The target was the SWIM-type domain-containing protein from Leptospira interrogans.

Target sequence: MLSLKKAKEALSQVTKSLPSDTIIKRGIELFNFGEVHDLLETKQNHYYMKVSGTSAVYELEIQISSPKKTKVICNCPYDMDVYCKHAVAAILQIVFSGFINRKDKTKQPELSKILPSVSQKDLVKFLLEKAGSDPRFYKELTIFFHNPILNQELLIWKK

Starting minibinder sequence: MLAMLAAMKRQRSTFSRAQKERIVAFVEEYEDELDRMLSGEAPAFEEAYIDFLLEAMEVDGKNIASMRELLREAFKEMREFFRDLRARAAQ

Co-folded model of the target and the binder:
Amino acid sequence: MLSLKKAKEALSQVTKSLPSDTIIKRGIELFNFGEVHDLLETKQNHYYMKVSGTSAVYELEIQISSPKKTKVICNCPYDMDVYCKHAVAAILQIVFSGFINRKDKTKQPELSKILPSVSQKDLVKFLLEKAGSDPRFYKELTIFFHNPILNQELLIWKK
Amino acid sequence: MLAMLAAMKRQRSTFSRAQKERIVAFVEEYEDELDRMLSGEAPAFEEAYIDFLLEAMEVDGKNIASMRELLREAFKEMREFFRDLRARAAQ
Repeated sequence: MLSLKKAKEALSQVTKSLPSDTIIKRGIELFNFGEVHDLLETKQNHYYMKVSGTSAVYELEIQISSPKKTKVICNCPYDMDVYCKHAVAAILQIVFSGFINRKDKTKQPELSKILPSVSQKDLVKFLLEKAGSDPRFYKELTIFFHNPILNQELLIWKK
Repeated sequence: MLAMLAAMKRQRSTFSRAQKERIVAFVEEYEDELDRMLSGEAPAFEEAYIDFLLEAMEVDGKNIASMRELLREAFKEMREFFRDLRARAAQ
């Protein structure tokens, strides 16, 4: 769980402009309890994610530029500070996901480190949902898993 | 980072408002101790905080050991993050 002081240290990596402590504390709560979803780097230094509020899910687009310039577009009704609580939570998620100051600047976070920690149930659910909305992906999955040589190898690995 | 995010994501749907408020109140009360813990300077407090979180999140007895290890890994990753942050700031 992230404290106010540590959250400010993390946020200050990417912005010079901090909102009030009240707004930061509310954003920390959202981050700490896992309310930021579907973080994606859509292109270099551009991010998309969803943040769950009490009654709605908000969509955010965030551009992080050097030096310490971060622009946020959030579809929430709040506009009373430089960042809303959803923006604070989203920026924290980006920072703690390893996108900032990564040593390999040419690639996304390694899926080879992420996917092994995901349950088989969650992996299957994701694959089926993606295949349901993307016919090309559906076909690729069926081809990959229908390969008799590959199926023989998978059976060996499962044993 | 990934272990911390996975642990919190798995617990998201079980948190009542009262559970969240209890955890937030603890974090606010013990901010200095938490900051020392993340600097690697309070290993006894880290274990006490893990015990608190397991109780406050009402972790099922069969899952306590696995959740404890996830929390230890999460705090290790956070310590490494802030150590690396301070190393970069010193350059």

All structures and outcomes described here were computed predictions, and none came from an experiment.

The first design, Glu31Asp, had higher predicted affinity than the starting binder. Glu31, in binder helix 2, had rested against target Ser3 and hydrogen-bonded to the backbone of target Lys5. Asp31 kept the Ser3 contact and bonded to the backbone of Leu4 instead, so the shorter acid may have fitted the start of this target helix better. Nearby, binder Asp35 exchanged its hydrogen bond to target Ser3 for a salt bridge with Lys6. This design became the running best.

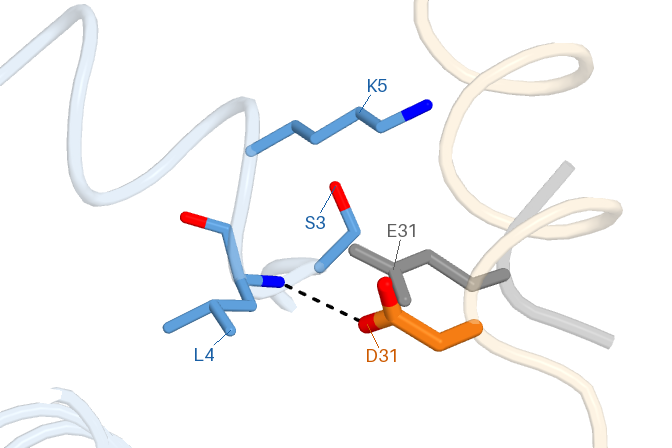
Glu31Asp beside target Ser3, Leu4 and Lys5, with the old side chain in gray, the new one in orange and target residues in blue. Here and below, any dashes link polar atoms that lie close in one sampled model; the text follows the consensus of the predictions, so the two can differ.

With Lys9Gln in place, predicted binding was far weaker than for the running best. Lys9, in binder helix 1, had only grazed target Gly34 and His37, and the variant could not be placed reliably on the target. Such light contacts did not explain so large a loss. The running best was unchanged.

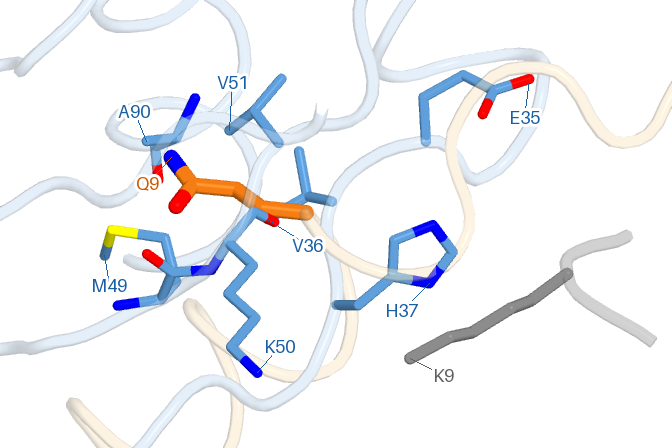
Lys9Gln laid onto the earlier design's pose, near target residues including Glu35, Val36 and His37.

Swapping in Glu28Leu gave a much weaker predicted binder. Glu28, in binder helix 2, had sat close to the similarly charged target Glu29. Leucine might have been expected to relieve that repulsion, yet no dependable complex emerged. The position may have needed a polar side chain next to the target's acid, and the replacement was dropped.

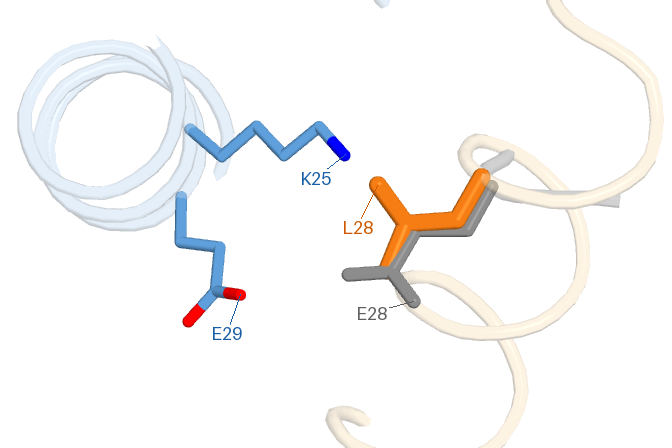
Glu28Leu overlaid on the earlier design's pose, with target Lys25 and Glu29.

The effect of Val24Thr on predicted binding was neutral. Val24, in binder helix 2, had packed against target Glu29 and Phe33, whereas threonine, similar in shape but more polar, only brushed them. Binder Lys9 meanwhile gained contact with target Gly34 and a hydrogen bond to the backbone of Val36, which may have offset the looser packing. The running best kept valine.

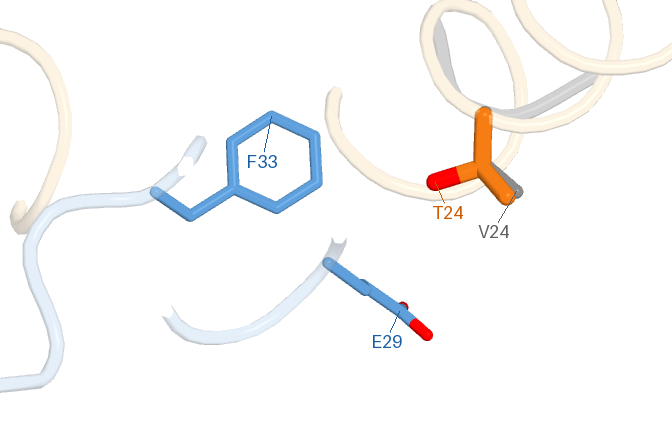
Val24Thr with target Glu29 and Phe33.

The Ile23Phe design was predicted to associate with the target far less readily than the running best. Ile23, in binder helix 2, had lain against target Phe33, and the variant had no trustworthy bound structure to compare. Both side chains are hydrophobic, so the flat, rigid ring perhaps suited this spot less well than a branched aliphatic chain. Isoleucine stayed.

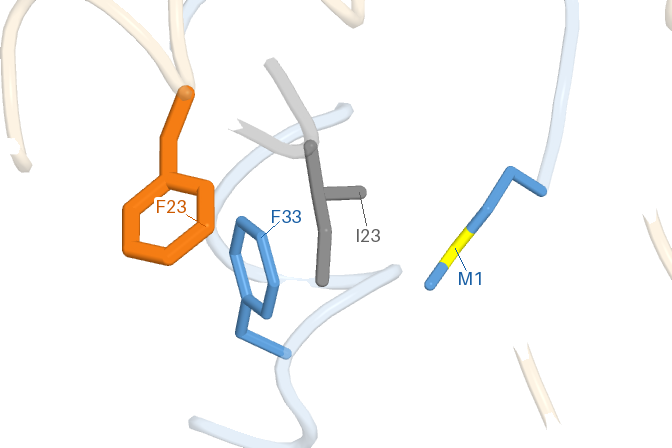
Ile23Phe laid onto the earlier design's pose, with target Met1 and Phe33.

For Met78Phe, computed affinity was far lower than for the running best. Met78, in binder helix 4, had packed against target Leu2, and with phenylalanine the binder's placement became uncertain. Methionine can bend around a neighbor in ways a ring cannot, which may have mattered here. The replacement was not kept.

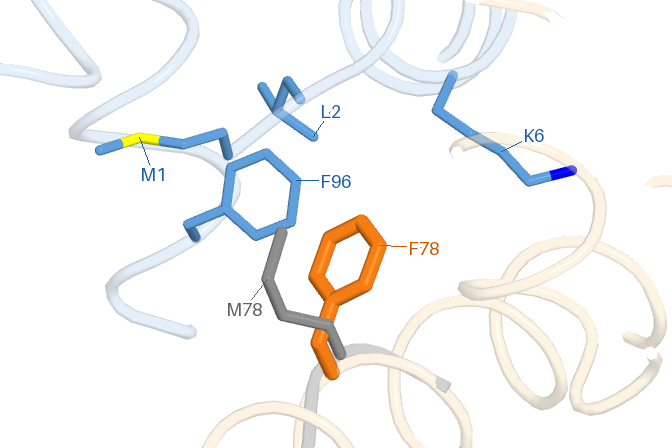
Met78Phe overlaid on the earlier design's pose, with target Met1, Leu2, Lys6 and Phe96.

With Lys9Gln and Val27Asn both in place, modelled binding was stronger than for the running best. Binder position 9 moved its faint contact from target Gly34 and His37 to Gln93. In binder helix 2, Val27 had packed against target Met1, while Asn27 only skimmed Met1 and Asn32. Binder Asp35 also regained its hydrogen bond to target Ser3.

Because Lys9Gln alone had fared so poorly on the same background, Val27Asn evidently made the difference when Gln9 was present, although its light contacts did not show why and it was not tried alone. Both replacements joined Asp31 in the running best.

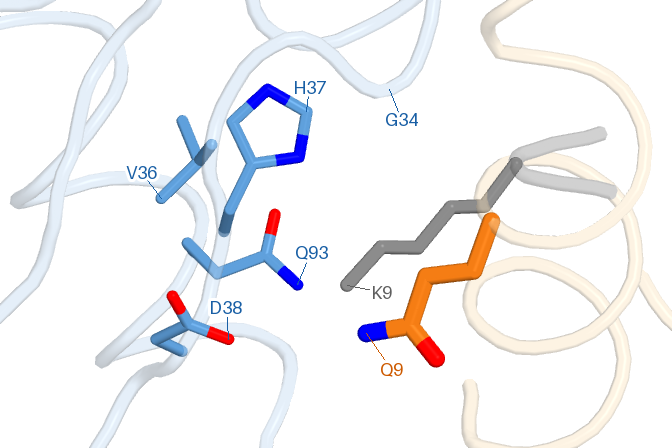
Lys9Gln with target Gly34, Val36, His37, Asp38 and Gln93.

Introducing Asp31Arg left the design a far weaker predicted binder. Binder Asp31 had touched target Ser3 and hydrogen-bonded to the backbone of Leu4, and no reliable arrangement was found for the arginine variant. The start of a helix exposes backbone NH groups and tends to welcome a negative hydrogen-bond acceptor, so a long, positive donor was probably a poor match. Aspartate was retained.

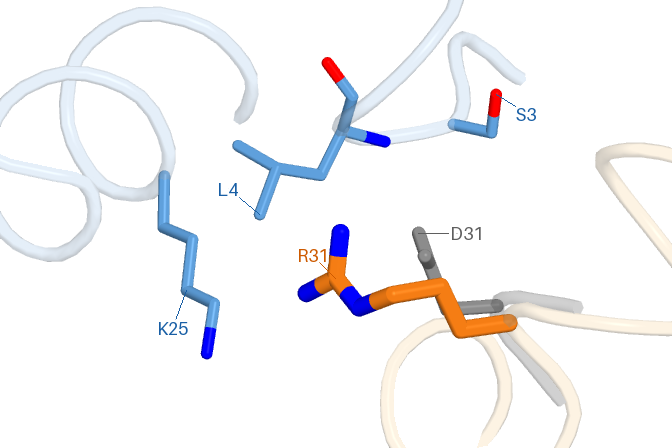
Asp31Arg laid onto the earlier design's pose, with target Ser3, Leu4 and Lys25.

The combined effect of Val24His and Phe75Ile on computed binding was neutral. Binder His24 kept valine's contact with target Glu29 but lost the one with Phe33. In binder helix 4, Phe75 had scarcely reached target Met1, whereas Ile75 packed against it, as did binder Met78. A loss at one hydrophobic patch may have balanced a gain at another, but the replacements were not tested separately. Neither was carried forward.

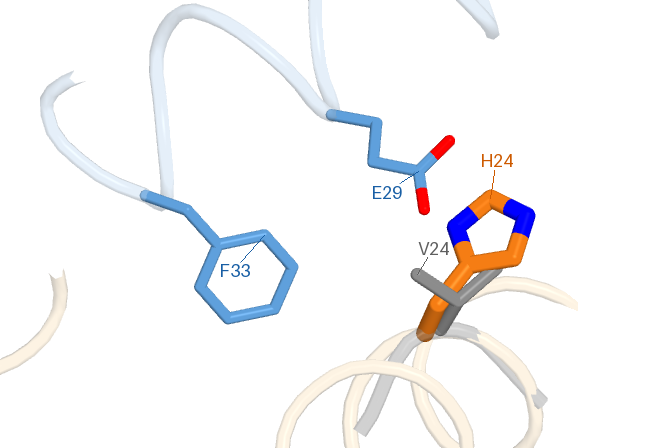
Val24His with target Glu29 and Phe33.

The design carrying Leu38Glu and Phe82Leu was predicted to associate about as readily as the running best. In binder helix 2, Glu38 preserved leucine's contacts with target Leu2 and Lys6 and added hydrogen bonds to the side chain and backbone of Ser3, while binder Asp35 lost its own bond to that serine. In binder helix 4, Leu82 still met target Lys6 and Phe96 but no longer reached Leu2 as phenylalanine had. New polar contacts may have compensated for what was lost. The running best stood.

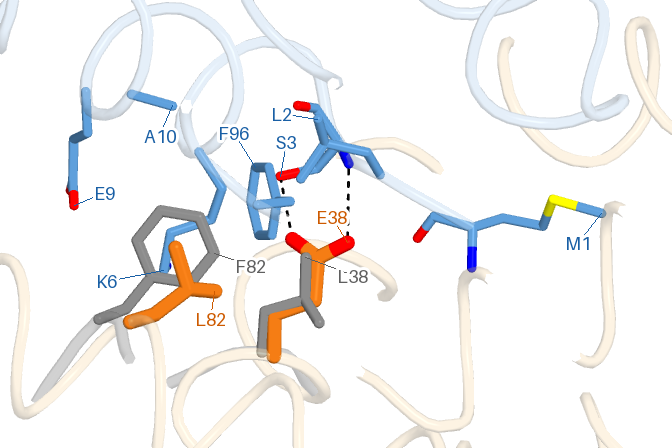
Leu38Glu and Phe82Leu among target residues including Leu2, Ser3, Lys6 and Phe96.

The Arg12Leu design had higher predicted affinity than the running best. Arg12, in binder helix 1, had made only glancing contact with target Phe33 in the running best, whereas Leu12 settled against both Met1 and Phe33. A nonpolar side chain plausibly suited that hydrophobic pair better than a charged one.

The binder also shifted on the target. Binder Leu5 met target Phe96, binder Gln9 hydrogen-bonded to target Gln93, and binder Phe82 reached target Glu9, while binder Phe15 left target Phe33. The benefit may therefore have been spread across the interface. Leu12 was added to the running best.

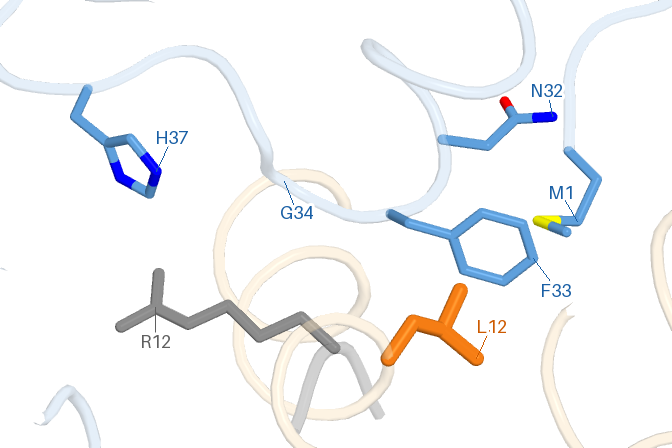
Arg12Leu with target Met1, Asn32, Phe33, Gly34 and His37.

With Ile23Trp in place, binding was predicted to be weaker than for the running best. Binder Trp23 kept isoleucine's contact with target Phe33 and extended to Asn32, and binder Phe15 returned to Phe33. However, binder Val24 lost Phe33, and binder Phe82 and Leu85 came away from target Glu9. Together with Ile23Phe, this suggested that an aromatic ring here disturbed the surrounding fit. Size alone was not the explanation, since the larger tryptophan was the milder setback. Isoleucine again stayed.

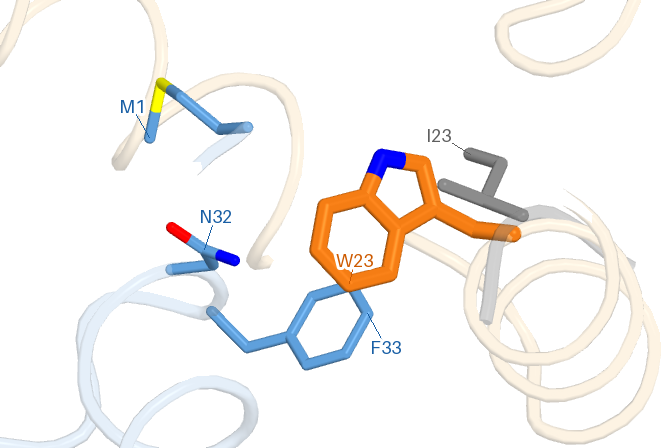
Ile23Trp with target Met1, Asn32 and Phe33, the old binder laid onto the new pose.

Swapping in Leu12Ile and Glu28His gave a design expected to bind much like the running best. Binder Ile12 covered target Met1 and Phe33 as leucine had. Binder His28 formed a hydrogen bond to target Glu29 in place of the close approach of two acids, yet the pair of replacements brought no net gain. Set beside Glu28Leu, this was consistent with a preference for a polar residue at position 28. Neither replacement was adopted.

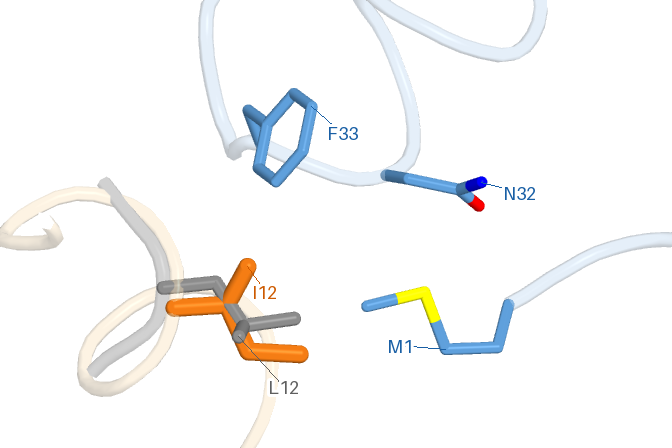
Leu12Ile with target Met1, Asn32 and Phe33.

The effect of Ser13Lys together with Lys20Ala on predicted binding was severely detrimental. Ser13, in binder helix 1, had lightly touched target Phe33 and Gly34. Lys20, in binder helix 2, had lain against Phe33 and formed a salt bridge with target Glu35. The variant could not be positioned with any certainty. Alanine lacks lysine's reach and charge, but a long lysine at position 13 could also have interfered, so the loss could not be assigned to either. Both were discarded.

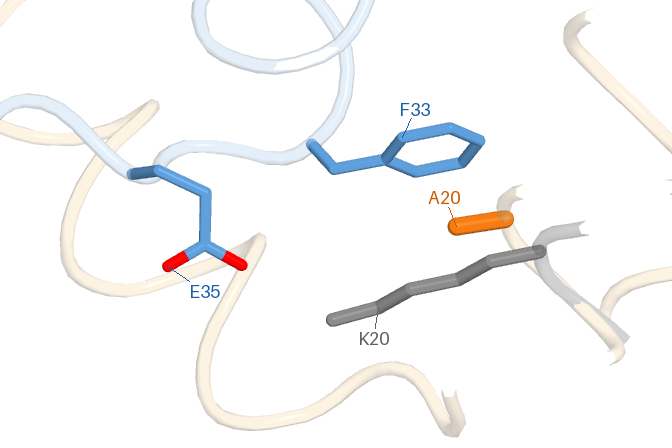
Lys20Ala overlaid on the earlier design's pose, with target Phe33 and Glu35.

The Leu2Met design was predicted to associate about as readily as the running best. Binder Leu2, in the N-terminal loop, had rested on target Phe96, and methionine did the same. Either hydrophobic side chain appeared adequate against that ring, and the running best kept leucine.

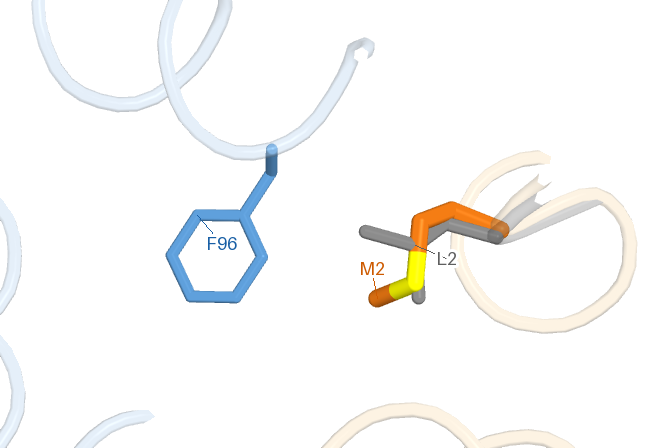
Leu2Met in the binder, with target Phe96.

The best design overall combined Lys9Gln, Arg12Leu, Val27Asn and Glu31Asp. It was predicted to bind far better than the starting binder, and its interface was modelled with confidence.

Final sequence: MLAMLAAMQRQLSTFSRAQKERIVAFNEEYDDELDRMLSGEAPAFEEAYIDFLLEAMEVDGKNIASMRELLREAFKEMREFFRDLRARAAQ

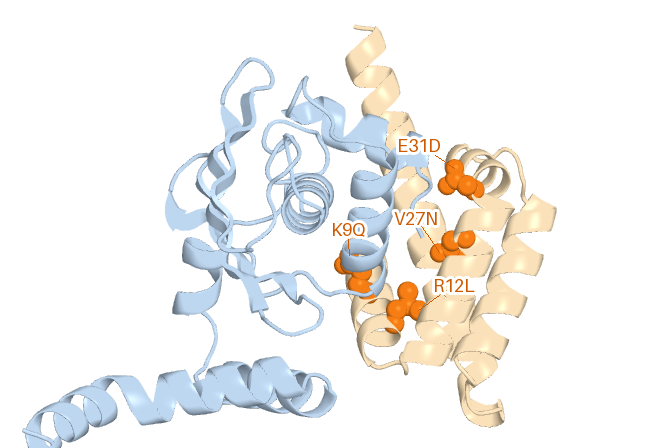
The whole final complex, with the target in pale blue, the binder in pale orange and the side chains that differ from the start as orange spheres.

Taken together, the predictions favored hydrophobic cover for the target's nonpolar patches. Around target Met1 and Phe33, this meant aliphatic binder residues: leucine or isoleucine at position 12, isoleucine at 23 and valine at the more tolerant position 24. Around target Leu2 and Phe96, the best design used binder Met78, Phe81 and Phe82, supported by Leu2, Leu5 and Leu38, with methionine serving equally at position 2.

Among polar contacts, the predictions favored a short acid at binder position 31, facing target Ser3 and the backbone of Leu4. The best design also had binder Asp35 engaging target Ser3 and Lys6, and binder Lys20 spanning target Phe33 and Glu35, although neither was varied alone. Binder Gln9, which bonded to target Gln93, was favored only in the company of Asn27, and position 28 appeared best kept polar.

The changes the predictions argued against in the binder were aromatic rings at position 23, phenylalanine at 78, arginine at 31, leucine at 28, Lys9Gln on its own, and Ser13Lys combined with Lys20Ala.